The target is chorismate mutase from Alphaproteobacteria, an enzyme that converts chorismate to prephenate on the route to phenylalanine and tyrosine; the chain used here may be one domain of it. The binder is a nanobody of 119 residues. Residues are numbered sequentially along each chain.

Target sequence: MSAAELAARRTRIDRIDAVLVRLVAARQRQVALIAGLKAGPESVRDPQRVAAILARVRSAAGRCGLDEALAVAVWRELLERSAEAQQALLRRSDPIGRLDDGQAAGASPSSLSAPRSSMLDGTVVQESS

Starting binder sequence: QVQLQESGGGLVQAGGSLRLSCAASGSTSDILRMGWYRQAPGKLRELVAAINKKGNEYYADSVKGRFTISRDNAKNTVYLQMNSLKAEDTAVYYCNALVASGGLVYLYWGQGTQVTVSS

Predicted starting complex, target first:
Amino acid sequence: MSAAELAARRTRIDRIDAVLVRLVAARQRQVALIAGLKAGPESVRDPQRVAAILARVRSAAGRCGLDEALAVAVWRELLERSAEAQQALLRRSDPIGRLDDGQAAGASPSSLSAPRSSMLDGTVVQESS
Amino acid sequence: QVQLQESGGGLVQAGGSLRLSCAASGSTSDILRMGWYRQAPGKLRELVAAINKKGNEYYADSVKGRFTISRDNAKNTVYLQMNSLKAEDTAVYYCNALVASGGLVYLYWGQGTQVTVSS
């Protein structure tokens, strides 16, 4: 494979990753909306729901020719990060390790978007596609 | 935008009761959940009680059986009835709302109201 062909394949992967990031962001917005339907932080984790999601992802991966183990690994990580974000939203208003005492003095409400994925920043490009 | 107005805090003797109110105004048609948090000096803010738009209620273990959250949908107001108050309930109490707008979730806070329980 020529250097030009390798660069073209990497550019294609970068474009695909941009779409994936936007889709994960959309997913996270739904996760935040769902948090409003929870009774409290202890009801966030639902192993039966997790199993159902993973089964659907496995099935969809098979239909799309995606490696099933890869799909399960990705969705396990997404599900775990989503549960943590929902628990943080319901339990505390601020990121881990920080409280804002100014909110107690009548500070304006802060807005909270669905958690944005930070897990893709470490994408490894050691193996070219 | 949503604005939250708290009332009902004050000084009360141990064993006594208070009722906190939080009235929401502004774009209130999309409030998913309202709740009460509290913060004592030197401690982290903690969730006390919450009620979602379906009426499901949550209580921290430390207040179960003593506190009751309720909602008046017509007034977009939530209440926290606090009975059998203890010194450890002394804190600033904050009203909080989770609001859906434009496909996003926003978090709004009231200014806080002081509850002081004297022994």

Every structure and ranking below is the output of a prediction model, not a measurement, and real binding may differ.

The starting design is modelled against a largely helical face of the target, lined by R29, A32, L33 and G36, with the K38–E42 turn on one side and the L89–P95 stretch on the other. In CDR1, the binder's L32 rests on the target's L33 and G36, while R33 hydrogen-bonds to the backbone of K38 and A39 and lies against L90. In CDR2, N52 hydrogen-bonds to the backbone of L37, and Y58 covers A39 to E42. In CDR3, L98 meets L89, L104 meets R29, V105 meets A32 and L33, and L107 meets S93. Framework residues Y37 and W109 add contacts to L90 and S93. This design is the first parent sequence.

## Mutant 1: positions 98, 103 and 104

Three CDR3 edits arrive together: L to I at position 98, G to D at position 103 and L to R at position 104. In the parent sequence, L98 lies on the target's L89, G103 only grazes R29 and L33, and L104 rests on R29. The mutant ranks higher and becomes the parent sequence. I98 now reaches G36 as well as L89, D103 forms a salt bridge with R29, and R104 stays against R29 despite their like charge. The wider hydrophobic contact of I98 may help, but the three edits cannot be separated.

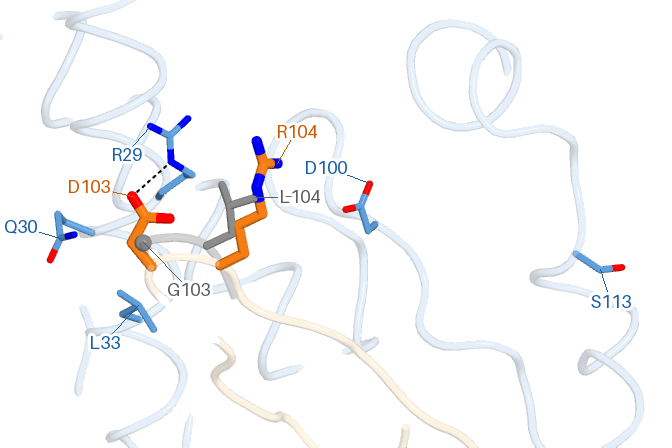
The edits G to D at position 103 and L to R at position 104 near the target's R29 and L33, with old side chains gray, new ones orange and target residues blue. Throughout, dashed lines are the polar contacts of just the one model drawn; the discussion ignores those that don't recur across predictions.

## Mutant 2: positions 57 and 106

The edits are E to F at position 57, in CDR2, and Y to H at position 106, in CDR3. E57 makes marginal contact with the target's A39; Y106 has no lasting partner. The mutant ranks level with the parent sequence, which is retained. F57 gains nothing at A39, while H106 hydrogen-bonds to the target's D100. That polar contact, at the edge of the site, may simply add too little to matter.

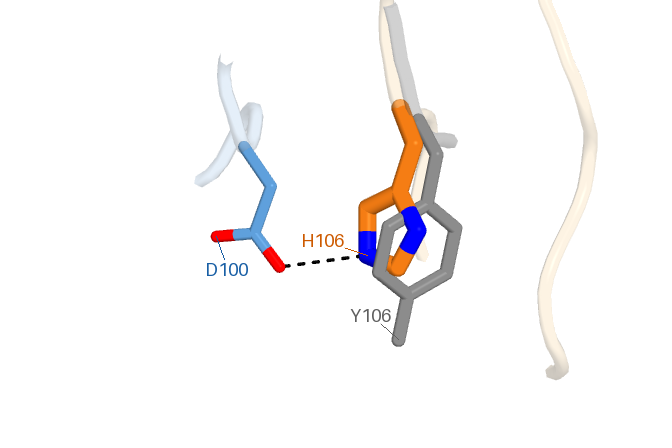
The edit Y to H at position 106, shown with the target's D100.

## Mutant 3: positions 106 and 108

Y to W at position 106 is paired with Y to R at position 108, both in CDR3. Neither tyrosine holds a steady contact with the target. Again the mutant ranks level, and the parent sequence stands. W106 brushes V124 and R108 brushes E127. As the binder resettles, N96 loses its hydrogen bond to the target's S93 and W109 leaves the same residue, while L44, R45 and Y94 gain contacts at P95 and I96. These exchanges may roughly cancel.

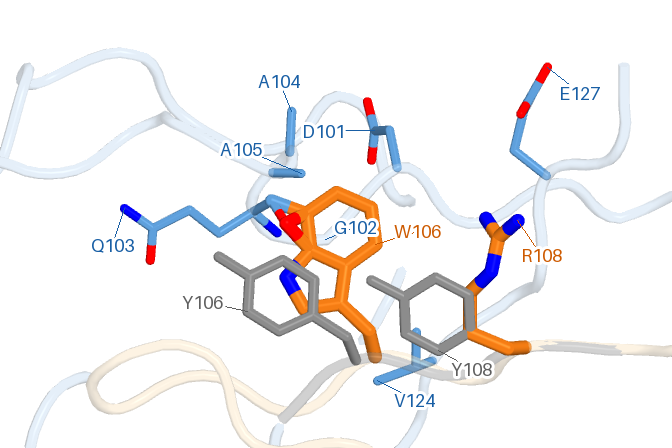
The edits Y to W at position 106 and Y to R at position 108, near the target's V124 and E127.

## Mutant 4: positions 33, 103 and 108

This mutant carries R to H at position 33 in CDR1, with D to Y at position 103 and Y to S at position 108 in CDR3. R33 hydrogen-bonds to the backbone of the target's K38, A39 and L90; D103 holds its salt bridge with R29; Y108 touches nothing steadily. The mutant ranks far lower and is set aside. H33 keeps only the bond to A39, Y103 merely skims R29, Q30 and L33, and S108 remains idle. Histidine's shorter side chain may not replace arginine's several bonds, though the other edits may share the blame.

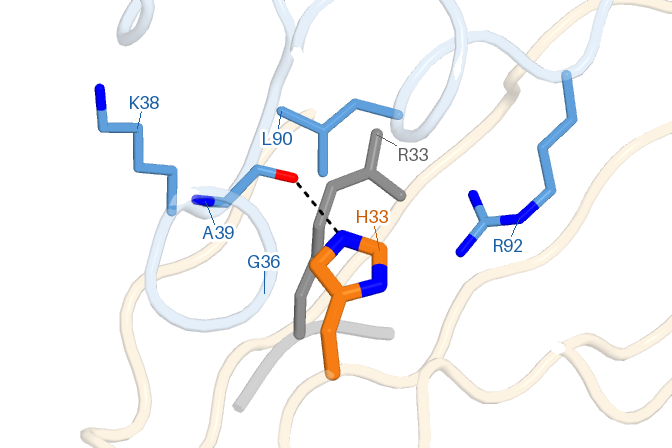
The edit R to H at position 33, beside the target's K38, A39 and L90.

## Mutant 5: positions 58 and 104

The edits are Y to F at position 58, in CDR2, and R to K at position 104, in CDR3. Y58 lies across the target's A39, G40, P41 and E42, and R104 lies along R29. The parent sequence is kept, because the mutant ranks lower. F58 covers the same four residues, but K104 only grazes R29 and L33. Elsewhere, R33 loses its bond to the backbone of L90 and N96 its bond to S93. Those lost polar contacts may explain the drop, without showing which edit causes it.

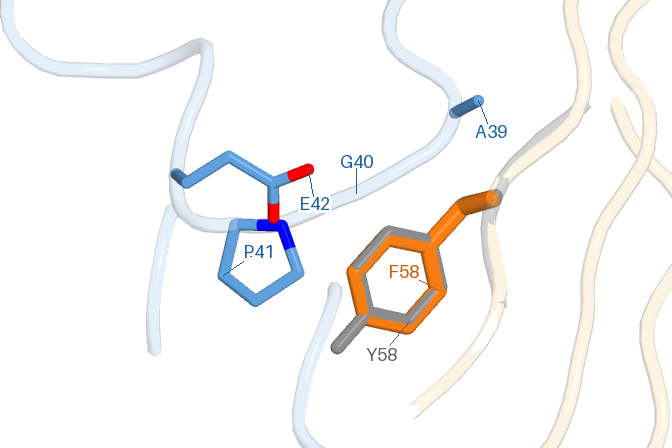
The edit Y to F at position 58, over the target's A39, G40, P41 and E42.

## Mutant 6: positions 58 and 107

Here Y to W at position 58 accompanies L to F at position 107. Y58 covers the target's A39 to E42, and L107, in CDR3, sits against L89 and P95. The mutant ranks lower and goes no further. W58 keeps its contacts and adds a hydrogen bond to E42; F107 keeps L89 but exchanges P95 for R92. Meanwhile I98 loses L89 and N96 loses S93. The larger aromatic rings may disturb their neighbours enough to outweigh the new bond.

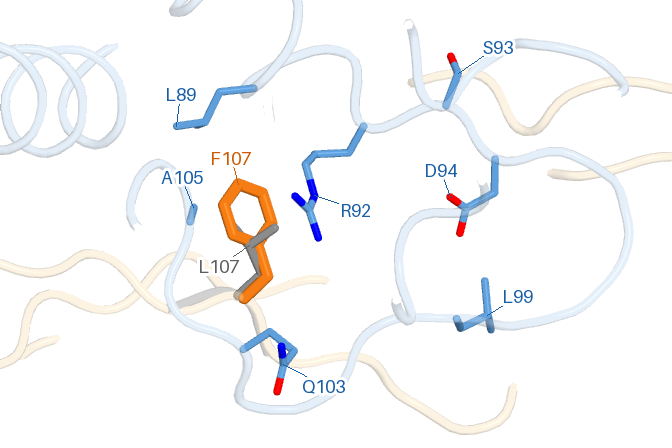
The edit L to F at position 107, near the target's L89 and R92.

## Mutant 7: positions 103 and 107

D to Y at position 103 comes with L to N at position 107. D103 is salt-bridged to the target's R29, and L107 rests on L89 and P95. The result ranks far lower, leaving the parent sequence unchanged. The model finds no dependable placement for this binder, so no new contacts can be read. Asparagine's polar side chain is probably a poor substitute for leucine against L89 and P95, but Y103 may contribute too.

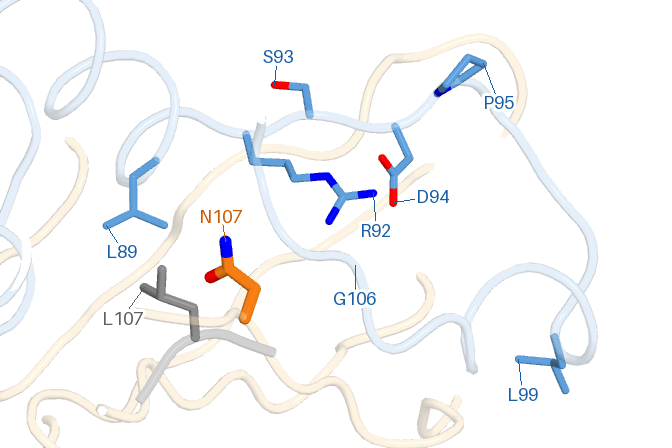
The edit L to N at position 107, facing the target's L89 and P95.

## Mutant 8: positions 56 and 103

The edits are N to D at position 56, in CDR2, and D to G at position 103, which restores the starting residue. N56 has slight contact with the target's A39, and D103 holds the salt bridge with R29. The mutant ranks higher and becomes the new parent sequence. D56 still has only slight contact with A39, and G103 merely grazes R29 and L33. The contacts do not explain the gain, since a salt bridge disappears and nothing evident replaces it.

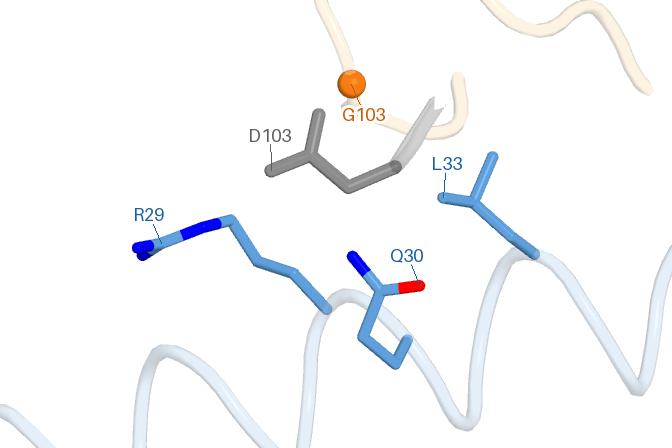
The edit D to G at position 103, near the target's R29, Q30 and L33.

## Mutant 9: positions 96, 98 and 106

Three CDR3 edits are made: N to L at position 96, I to T at position 98 and Y to W at position 106. N96 hydrogen-bonds to the target's S93, I98 lies on G36 and L89, and Y106 grazes L99. This mutant ranks far lower and is not carried forward. L96 has no steady contact, T98 only brushes G36, and W106 moves onto R116. Leucine's side chain cannot hydrogen-bond to S93, which may account for part of the fall.

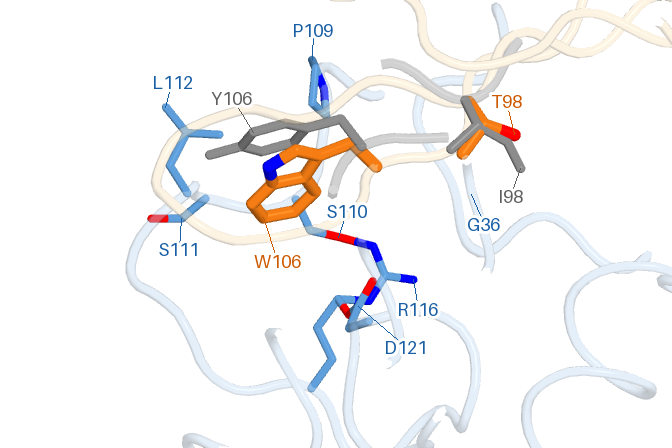
The edits I to T at position 98 and Y to W at position 106, with the target's G36 and R116.

## Mutant 10: positions 32, 33 and 104

L to R at position 32 and R to Y at position 33 change CDR1, while R to Y at position 104 changes CDR3. L32 rests on the target's G36, R33 bonds to the backbone of K38, A39 and L90, and R104 lies along R29. The parent sequence remains, as the mutant ranks far lower. No reliable placement emerges. Tyrosine lacks the charged group with which R33 makes its several bonds, a likely but not isolated cause.

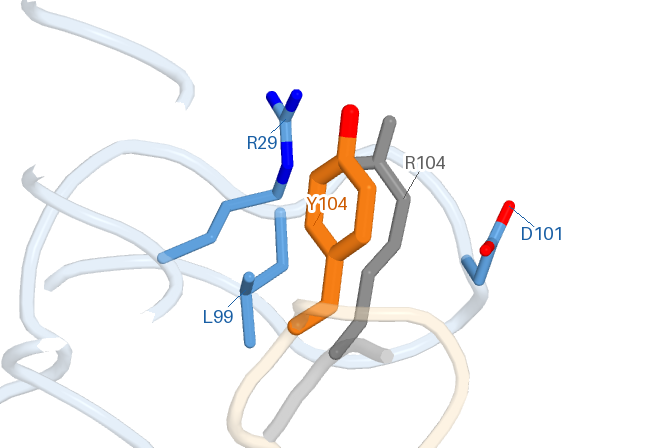
The edit R to Y at position 104, near the target's R29 and L99.

## Mutant 11: positions 52 and 107

The edits are N to A at position 52, in CDR2, and L to I at position 107, in CDR3. N52 hydrogen-bonds to the backbone of the target's L37 and touches A39; L107 rests on L89 and P95. The mutant ranks higher and replaces the parent sequence. A52 keeps A39 but gives up the hydrogen bond, I107 adds S93 to its contacts, and L32 now reaches L37. The fuller hydrophobic contact of I107 may help, though the pair is not separated.

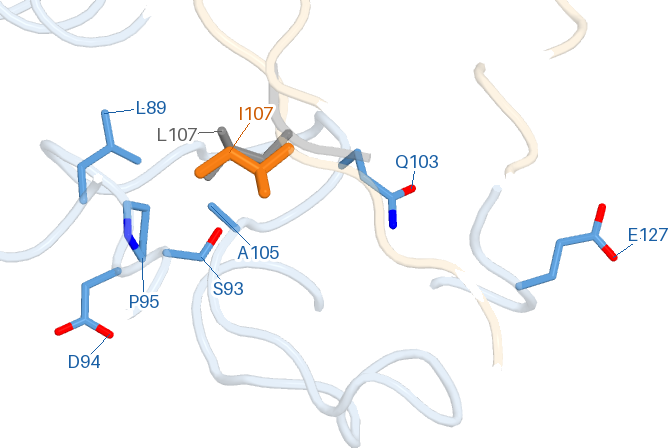
The edit L to I at position 107, against the target's L89, S93 and P95.

## Mutant 12: positions 52 and 106

A to L at position 52 is combined with Y to R at position 106. A52 sits on the target's A39, and Y106 on Q103. The mutant ranks lower, and the parent sequence is kept. L52 spreads over L37, K38 and A39, yet L32 loses L37, R33 loses its bond at L90 and I98 loses G36; R106 only grazes T123. Leucine's extra bulk may gain local contact at its neighbours' expense.

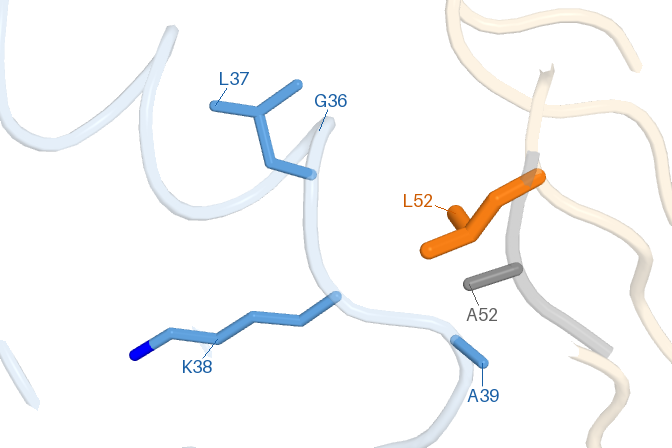
The edit A to L at position 52, over the target's L37, K38 and A39.

## Mutant 13: positions 57, 58 and 107

This mutant combines E to V at position 57, Y to R at position 58 and I to N at position 107. E57 grazes the target's A39, Y58 covers A39 to E42, and I107 contacts L89, S93 and P95. It ranks far lower and is discarded. The predicted placement is too uncertain to interpret. Replacing the hydrophobic I107 with a polar side chain is a plausible cause, but losing Y58's aromatic ring is another.

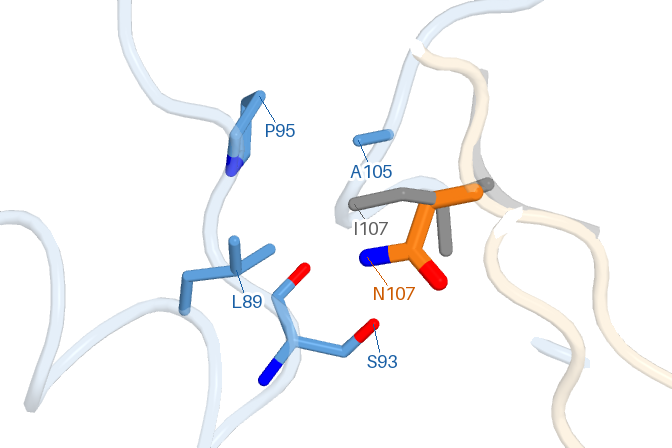
The edit I to N at position 107, near the target's L89, S93 and P95.

## Mutant 14: positions 50, 98 and 106

A to T at position 50, in CDR2, joins I to V at position 98 and Y to R at position 106. A50 barely meets the target's A39, I98 rests on G36 and L89, and Y106 on Q103. The mutant ranks far lower; the parent sequence stays. T50 gains a hydrogen bond to the backbone of A39, but R33 loses its bonds to A39 and L90. V98 only grazes G36, and R106 has no steady partner. Valine may be too short to retain I98's contacts.

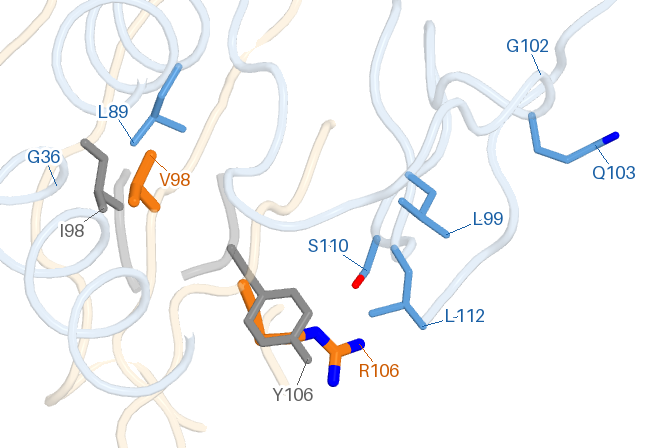
The edits I to V at position 98 and Y to R at position 106, near the target's G36, L89 and Q103.

## Mutant 15: positions 32 and 33

Both edits fall in CDR1: L to Y at position 32 and R to L at position 33. L32 lies on the target's L33, G36 and L37, and R33 bonds to the backbone of K38, A39 and L90. The mutant ranks far lower, so the parent sequence persists. The model gives no trustworthy arrangement. A leucine side chain at position 33 cannot form hydrogen bonds, which probably matters, although Y32 is changed at the same time.

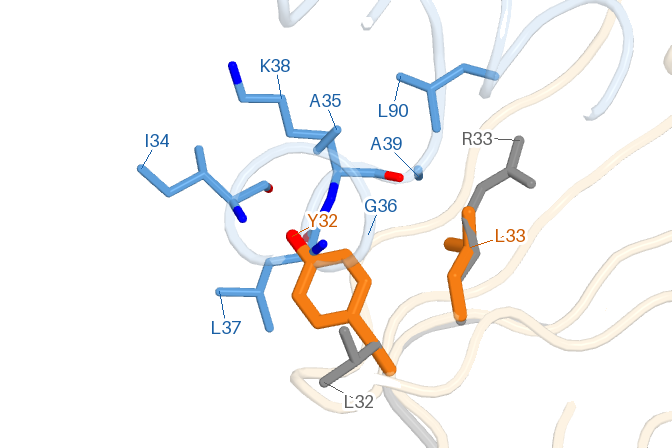
The edits L to Y at position 32 and R to L at position 33, near the target's G36, A39 and L90.

## Mutant 16: positions 52, 58 and 107

The edits are A to M at position 52, Y to H at position 58 and I to V at position 107. A52 touches the target's A39, Y58 covers A39 to E42, and I107 meets L89, S93 and P95. The mutant ranks far lower and is rejected. Its placement is unresolved. Histidine's smaller ring may cover the A39–E42 turn less well, but any of the three edits could be responsible.

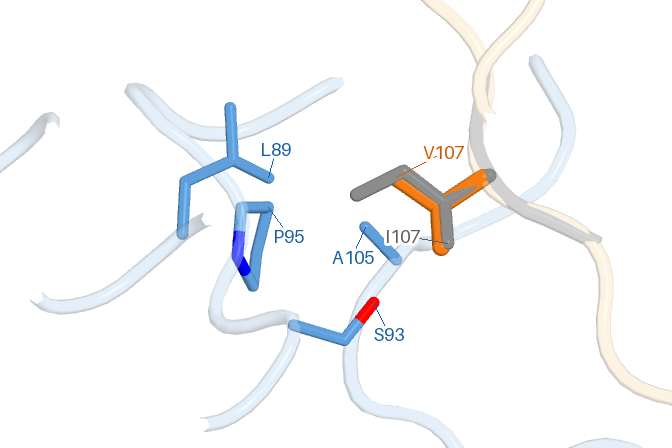
The edit I to V at position 107, near the target's L89, S93 and P95.

## The final design and what the target favors

The overall best is the parent sequence set by mutant 11. It differs from the starting design by N52A, N56D, L98I, L104R and L107I, and ranks far higher, with a confidently predicted interface.

Final binder sequence: QVQLQESGGGLVQAGGSLRLSCAASGSTSDILRMGWYRQAPGKLRELVAAIAKKGDEYYADSVKGRFTISRDNAKNTVYLQMNSLKAEDTAVYYCNAIVASGGRVYIYWGQGTQVTVSS

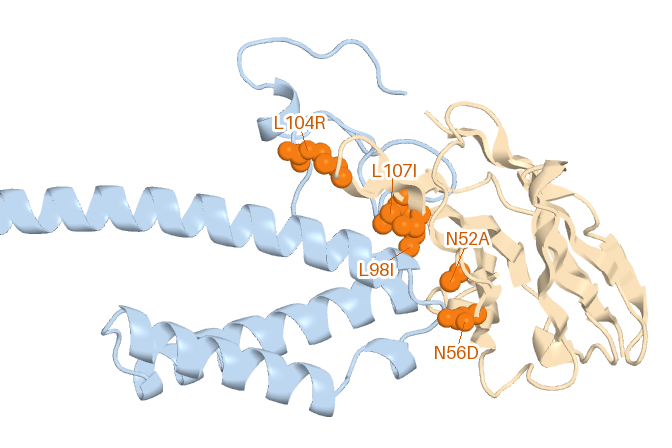
The whole complex, with the target pale blue, the binder pale orange and the side chains that differ from the start shown as orange spheres.

The predictions favor a binder that combines hydrogen bonds to exposed backbone with close hydrophobic packing. Position 33 wants arginine, which bonds to the backbone of the target's K38, A39 and L90; H, Y and L there all occur in mutants that rank far lower. Position 58 favors tyrosine over the A39–E42 turn: F and W accompany lower rankings, R and H far lower ones.

Positions 98 and 107 favor isoleucine, against G36 and L89 and against L89, S93 and P95 respectively. Shorter or polar replacements are best avoided at both, as is phenylalanine at 107. At position 52, small alanine is preferred to L or M. N96 is worth keeping for its bond to S93, and L32 for its packing on the helix.

Position 104 favors arginine over K or Y, even beside R29. Position 103 accepts G or D but not, it seems, Y, and the salt bridge to R29 is dispensable. Position 106 tolerates H or W in some settings, while R appears only in lower-ranking mutants. Most of these edits were tried in company, so each preference is a guide, not an isolated effect.